The target is a serine protease inhibitor from Agaricomycetes.

Target sequence: MSLPSGNYIITSKVPDGQSLSIGRNLAEDKSLLPKKVISLPPGVEAPVWAVQLLDNGKYILRIGGAATAEFEDKVFAVLLDVPIPTEWTITHVPQHGPNIYIIEKGDLSTGWVVPESEEPYTQIAVRPLIATRSLPPQYLPSEQFHIIPIE

Starting minibinder sequence: SKPPEEMTPAERAAERALLERLLAEIEGMLEELRRIDQSPEKDAILRREYGYDGPEETLEKDFQQFIRFLKVMRRQLREALAAL

Computed backbone of the complex, before any changes:
């Protein structure tokens, strides 16, 4: 089932027992340099993600108006209106719960991972996902994200 | 956006103007970053003006990563313009 275009909150499944919001540092400067996409500390108001389903079935994910892109195995928010944001494949993984998804590059080679530190302010990595060979495949908690609609 | 062969002449002209503006912005940013790279105040400028929040030992690596990222965007914009 594809995720419809709209506004969402994205949270991690790690650290265990916490769902950290994914976003940008609110103390960022006014420059147009690419901004890191990070896990936010507990208690920070969850930022709104604009999720755009494209005609090709892939997604553009925007935070604060900035589209996301993978660069050198990390997720960035690009403040310029660049014609080349990463197109993500977002796959529902209901075996892990409601509103749980994996987020991969369009070629499915790599996807969003919370790095092993799991600390707030850690930038989201883009790595080959580790999955079991079972049907359905099982993904690591660090590879799973809640994508929850906002009303 | 749609491929150039599916665009009307007006759509192509609008796309060209957009890509040219974006390319100019990226080229200006790269020039400014080059000047910062040469500055003895580089660390202070990046923290104050660009919000760098990493430790001192990663600053050079992260700065060069930002430059490489913008260069990739510049190349892709140039390729998109050439395809119009």

All structures and binding effects described here are computed predictions, and none has been measured.

The first design carries Leu18Arg, in helix 1 of the binder, where leucine makes no consistent contact with the target. The calculation strongly favors it over the starting sequence. Arg18 forms a salt bridge with target Asp81 and a hydrogen bond to its backbone, so the gain probably comes from giving an idle position a polar partner. Binder Leu22, Glu25 and Phe66 also pick up contacts with target Leu80, Leu32 and Pro34, respectively. This design becomes the reference, the running best on which further mutations are made and judged.

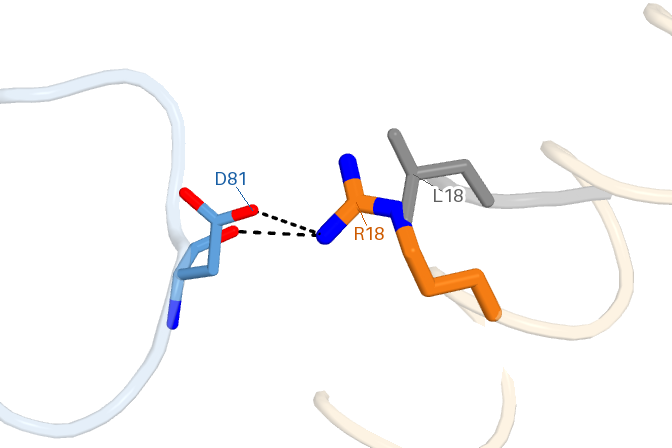
Leu18Arg beside target Asp81, with the old side chain in gray, the new one in orange and the target in blue. Each close-up shows one of several predicted models, with close polar atoms joined by dashes; only those that persist from model to model count as bonds in the text.

In helix 3, Met73Leu replaces a methionine that lies against target Pro34, Val78, Val82 and Ile84. The mutation is disfavored, and Met73 stays. Leucine keeps only Val82, while binder Phe66 loses target Pro34 and binder Phe69 loses target Ile84. The shorter, branched side chain apparently cannot span this hydrophobic patch as flexible methionine does.

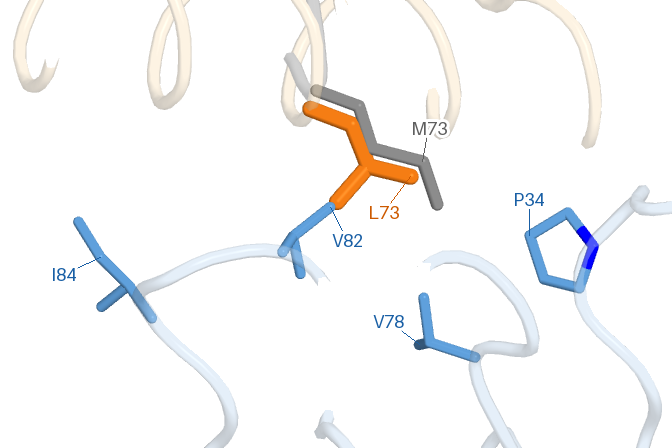
Met73Leu among target Pro34, Val78, Val82 and Ile84.

Gln76Ala shortens a helix 3 side chain that rests on target Ile84. This design is favored and becomes the reference. Ala76 only grazes target Pro83 and Ile84, and binder Phe66 gains a contact with target Leu33. Removing a polar amide from beside a nonpolar surface may let the helix settle more comfortably.

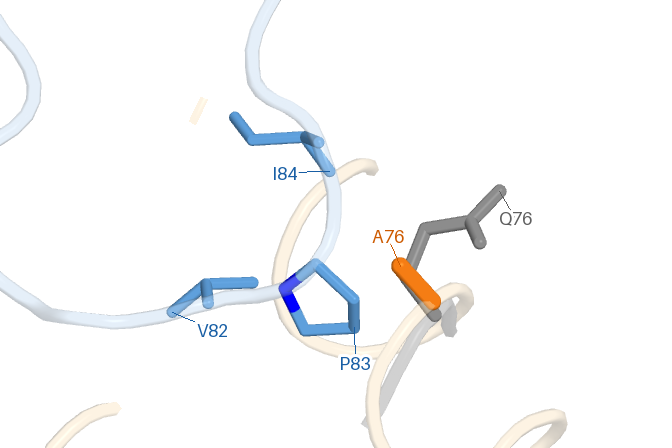
Gln76Ala near target Val82, Pro83 and Ile84.

Glu25Arg reverses the charge of a helix 1 residue that touches target Leu32 and Leu80. The calculation has no real preference, so the reference is unchanged. Arginine touches the same leucines, which suggests that the contact uses the carbon stem of the side chain and depends little on the charge at its tip.

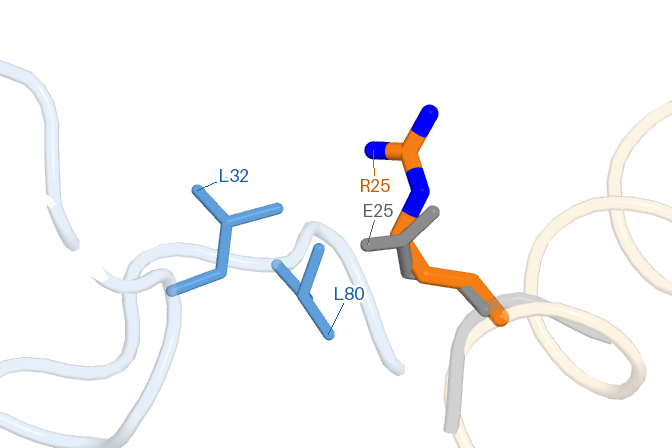
Glu25Arg with target Leu32 and Leu80.

Phe69Gln exchanges an aromatic ring in helix 3 for an amide. In the reference, that ring sits among target Pro34, Phe71, Phe76 and Ile84. The design is strongly disfavored and is set aside. No reliable bound arrangement is predicted, so the glutamine's contacts cannot be described. A smaller, polar group is probably a poor substitute in this hydrophobic pocket.

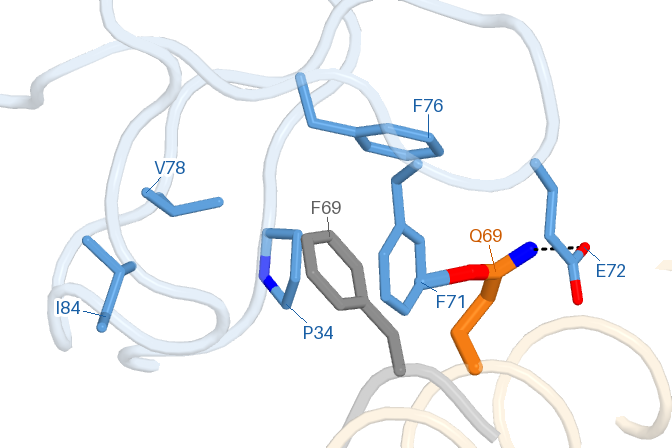
Phe69Gln with target Pro34, Phe71, Glu72, Phe76, Val78 and Ile84.

The neighboring binder residue, Arg68, lies against target Phe71 and forms a salt bridge with target Glu72. Mutating it, in Arg68Tyr, is heavily disfavored, and arginine is retained. Tyrosine still meets Phe71, and binder Phe66 gains target Phe76, but the salt bridge is gone. Nonpolar contact seems unable to compensate for the missing charge pair.

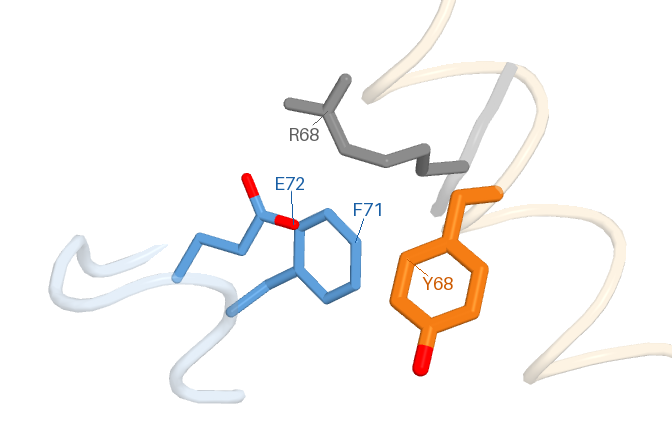
Arg68Tyr beside target Phe71 and Glu72.

Glu25Leu puts a hydrophobic side chain where the binder's glutamate meets target Leu32 and Leu80. It is neither favored nor disfavored, and Glu25 remains. The new leucine contacts only Leu80. With acidic, basic and nonpolar residues faring alike, this position appears to be a tolerant part of the interface.

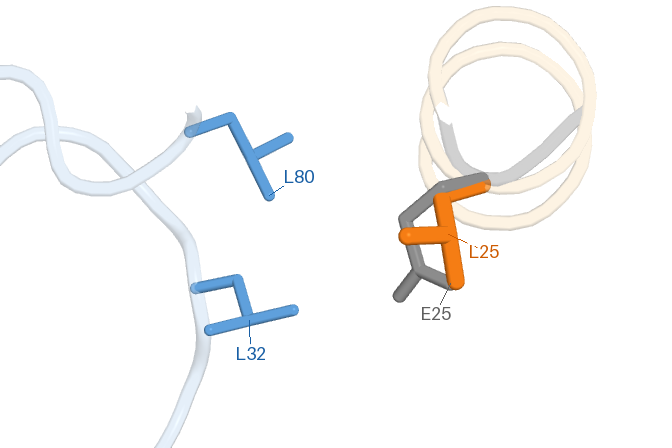
Glu25Leu alongside target Leu32 and Leu80.

Phe69Asn introduces a short amide in place of the binder ring that contacts target Pro34, Phe71, Phe76 and Ile84. The calculation disfavors it by a wide margin, and the reference stands. As with glutamine, the binder cannot be placed on the target with confidence. The likely cause is again the loss of a large nonpolar group from the pocket.

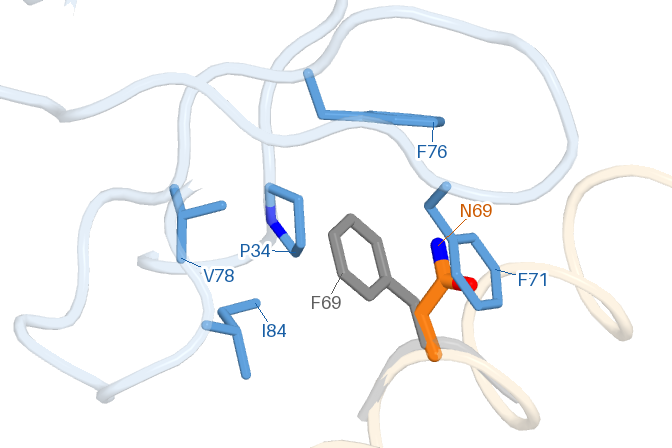
Phe69Asn laid onto the reference's pose, with target Pro34, Phe71, Phe76 and Ile84.

Phe69Tyr keeps the ring that sits among those same target residues and adds a hydroxyl. This design is also strongly disfavored, so Phe69 is kept. Tyrosine preserves the phenylalanine's contacts and reaches target Val78 as well, so the contacts alone do not explain the result. One possibility is that the hydroxyl is buried without a hydrogen-bonding partner, in a pocket that accepts polar groups poorly.

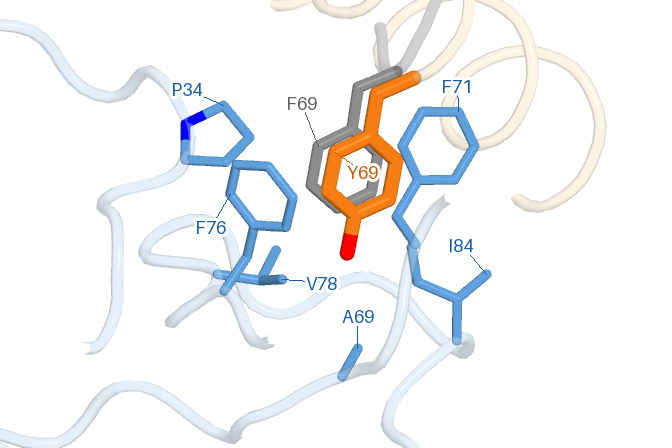
Phe69Tyr among target Pro34, Ala69, Phe71, Phe76, Val78 and Ile84.

Val72Tyr enlarges a helix 3 residue that only brushes target Phe71. The calculation is essentially indifferent, and valine stays. Tyrosine lies against both Phe71 and Ile84 of the target. There seems to be room for a ring here, but added contact need not improve predicted binding.

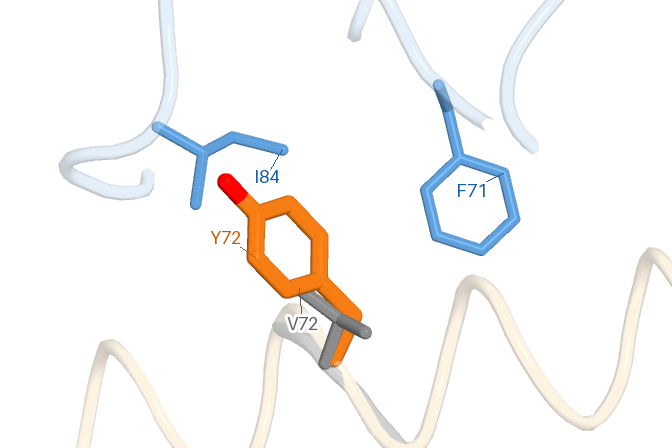
Val72Tyr with target Phe71 and Ile84.

In helix 1, Leu22Tyr replaces a leucine that rests against target Leu80. The mutation is disfavored and is not carried forward. Tyrosine touches target Leu80 and Asp81, while binder Phe66 loses target Leu33. A compact aliphatic side chain may simply fit Leu80 better than a bulky ring with a polar tip.

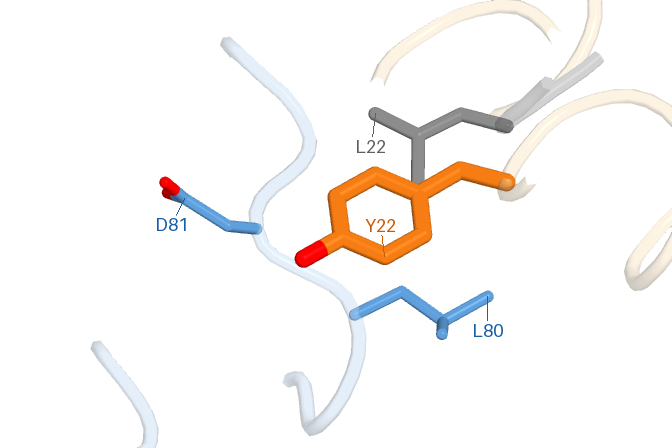
Leu22Tyr next to target Leu80 and Asp81.

Arg68Phe places a purely nonpolar ring where the binder's arginine contacts target Phe71 and pairs with target Glu72. The calculation strongly disfavors the exchange, leaving the reference as it is. It yields no trustworthy bound structure. Neither phenylalanine nor tyrosine can form the salt bridge, which supports the inference that this position needs its positive charge.

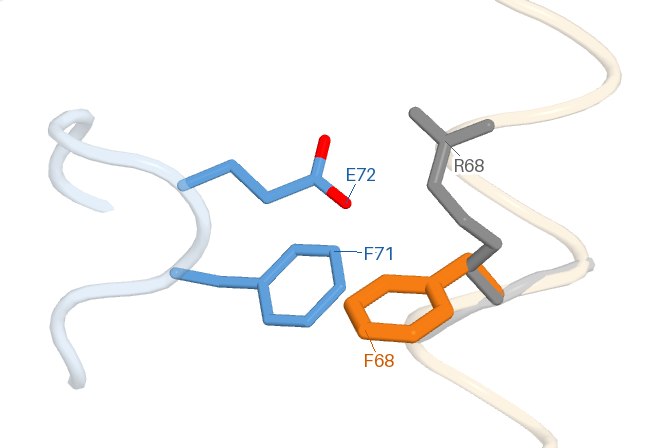
Arg68Phe superimposed on the reference's pose, with target Phe71 and Glu72.

Phe66Asn swaps a helix 3 ring that touches target Leu33 and Pro34 for a small polar side chain. The calculation favors this design, and it becomes the reference. Asn66 keeps the contact with Leu33, and binder Asp62 gains a salt bridge with target Lys36, a pairing also seen in the starting design. The smaller residue may let this end of the helix sit in a way that suits the charge pair. Phenylalanines only a turn apart can thus play very different roles.

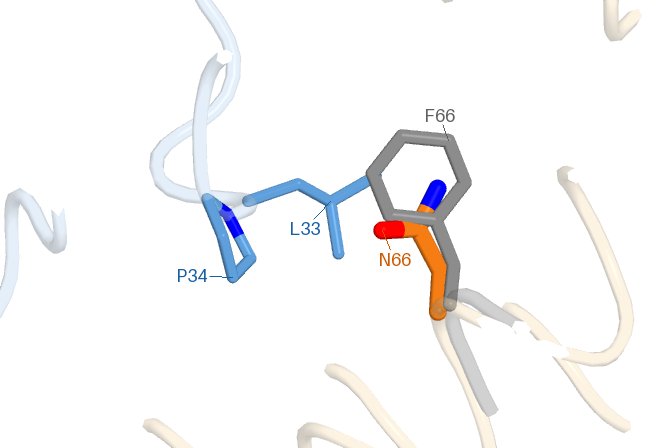
Phe66Asn beside target Leu33 and Pro34.

Arg18His alters the helix 1 residue that forms a salt bridge with target Asp81 and hydrogen bonds to its backbone. The result is about level with the reference, which keeps Arg18. Histidine lies against Asp81 and hydrogen bonds to it, and binder Leu22 also comes into contact with that aspartate. A polar interaction with Asp81 may therefore be enough, even without a salt bridge.

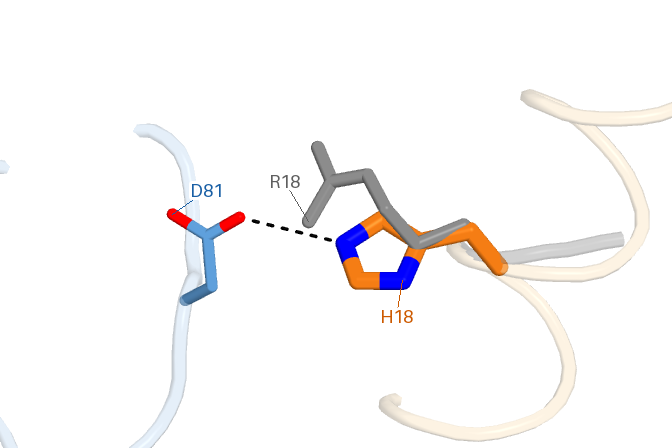
Arg18His next to target Asp81.

Gly51Asn adds a side chain in the binder loop after helix 2, where glycine makes only glancing contact with target Asp29. Neither version is clearly favored, so glycine remains. Asparagine touches Asp29 and hydrogen bonds to the backbone of target Ala27. The new bond may do little more than replace one made with water.

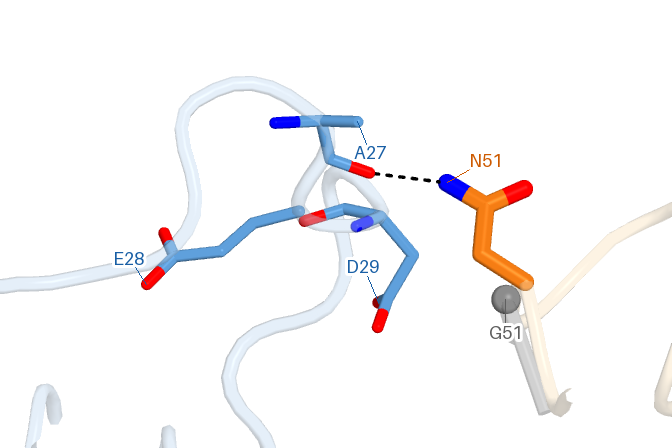
Gly51Asn near target Ala27, Glu28 and Asp29.

Leu22Lys brings a positive charge to the helix 1 position that contacts target Leu80. It is disfavored by the calculation, and leucine is retained. Lysine gives up Leu80 and scarcely reaches target Asp81, forming no salt bridge, although binder Phe69 gains target Val78. Together with the tyrosine result, this suggests that a close aliphatic fit to Leu80 matters more here than approaching the nearby acid.

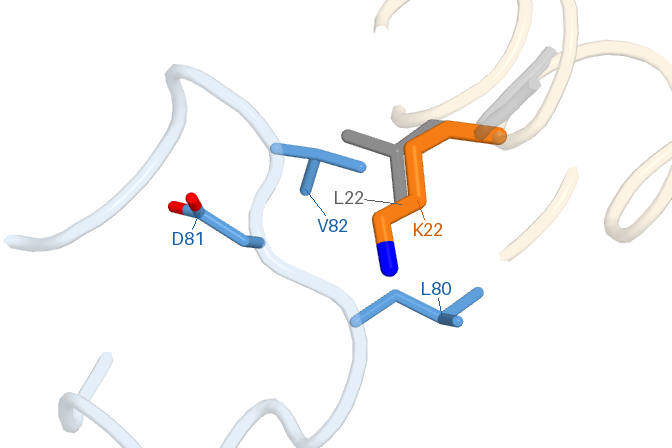
Leu22Lys with target Leu80, Asp81 and Val82.

The best design overall combines Leu18Arg, Gln76Ala and Phe66Asn. It is strongly favored over the starting sequence, and its interface is predicted with confidence.

Final sequence: SKPPEEMTPAERAAERARLERLLAEIEGMLEELRRIDQSPEKDAILRREYGYDGPEETLEKDFQQNIRFLKVMRRALREALAAL

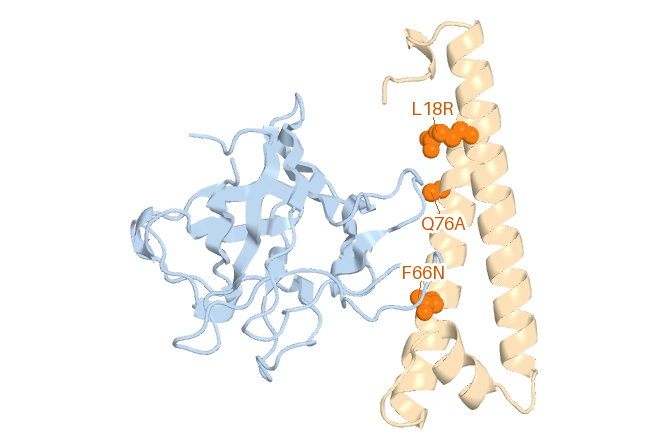
The whole final complex, with the target in pale blue, the binder in pale orange and the side chains from Leu18Arg, Phe66Asn and Gln76Ala as orange spheres.

Against this target, the predictions favor a closely fitted hydrophobic center flanked by specific polar pairs. Binder helix 3 carries much of the interface. It is best served by phenylalanine at 69, facing target Pro34, Phe71, Phe76 and Ile84, and by a long, flexible methionine at 73, reaching target Pro34, Val78, Val82 and Ile84. On helix 1, leucine at 22 suits target Leu80.

Around that center, the calculation favors arginine at binder position 68 to pair with target Glu72, and a hydrogen-bonding residue such as arginine or histidine at 18 to meet target Asp81. Smaller residues are preferred at binder positions 66 and 76, asparagine and alanine respectively, with the former accompanied by a salt bridge from binder Asp62 to target Lys36. Binder positions 25, 51 and 72 tolerate the mutations tried but gain nothing clear from them. The predictions argue against polar groups at 69, even a tyrosine hydroxyl, and against neutral aromatic rings at 68, leucine at 73, and tyrosine or lysine at 22.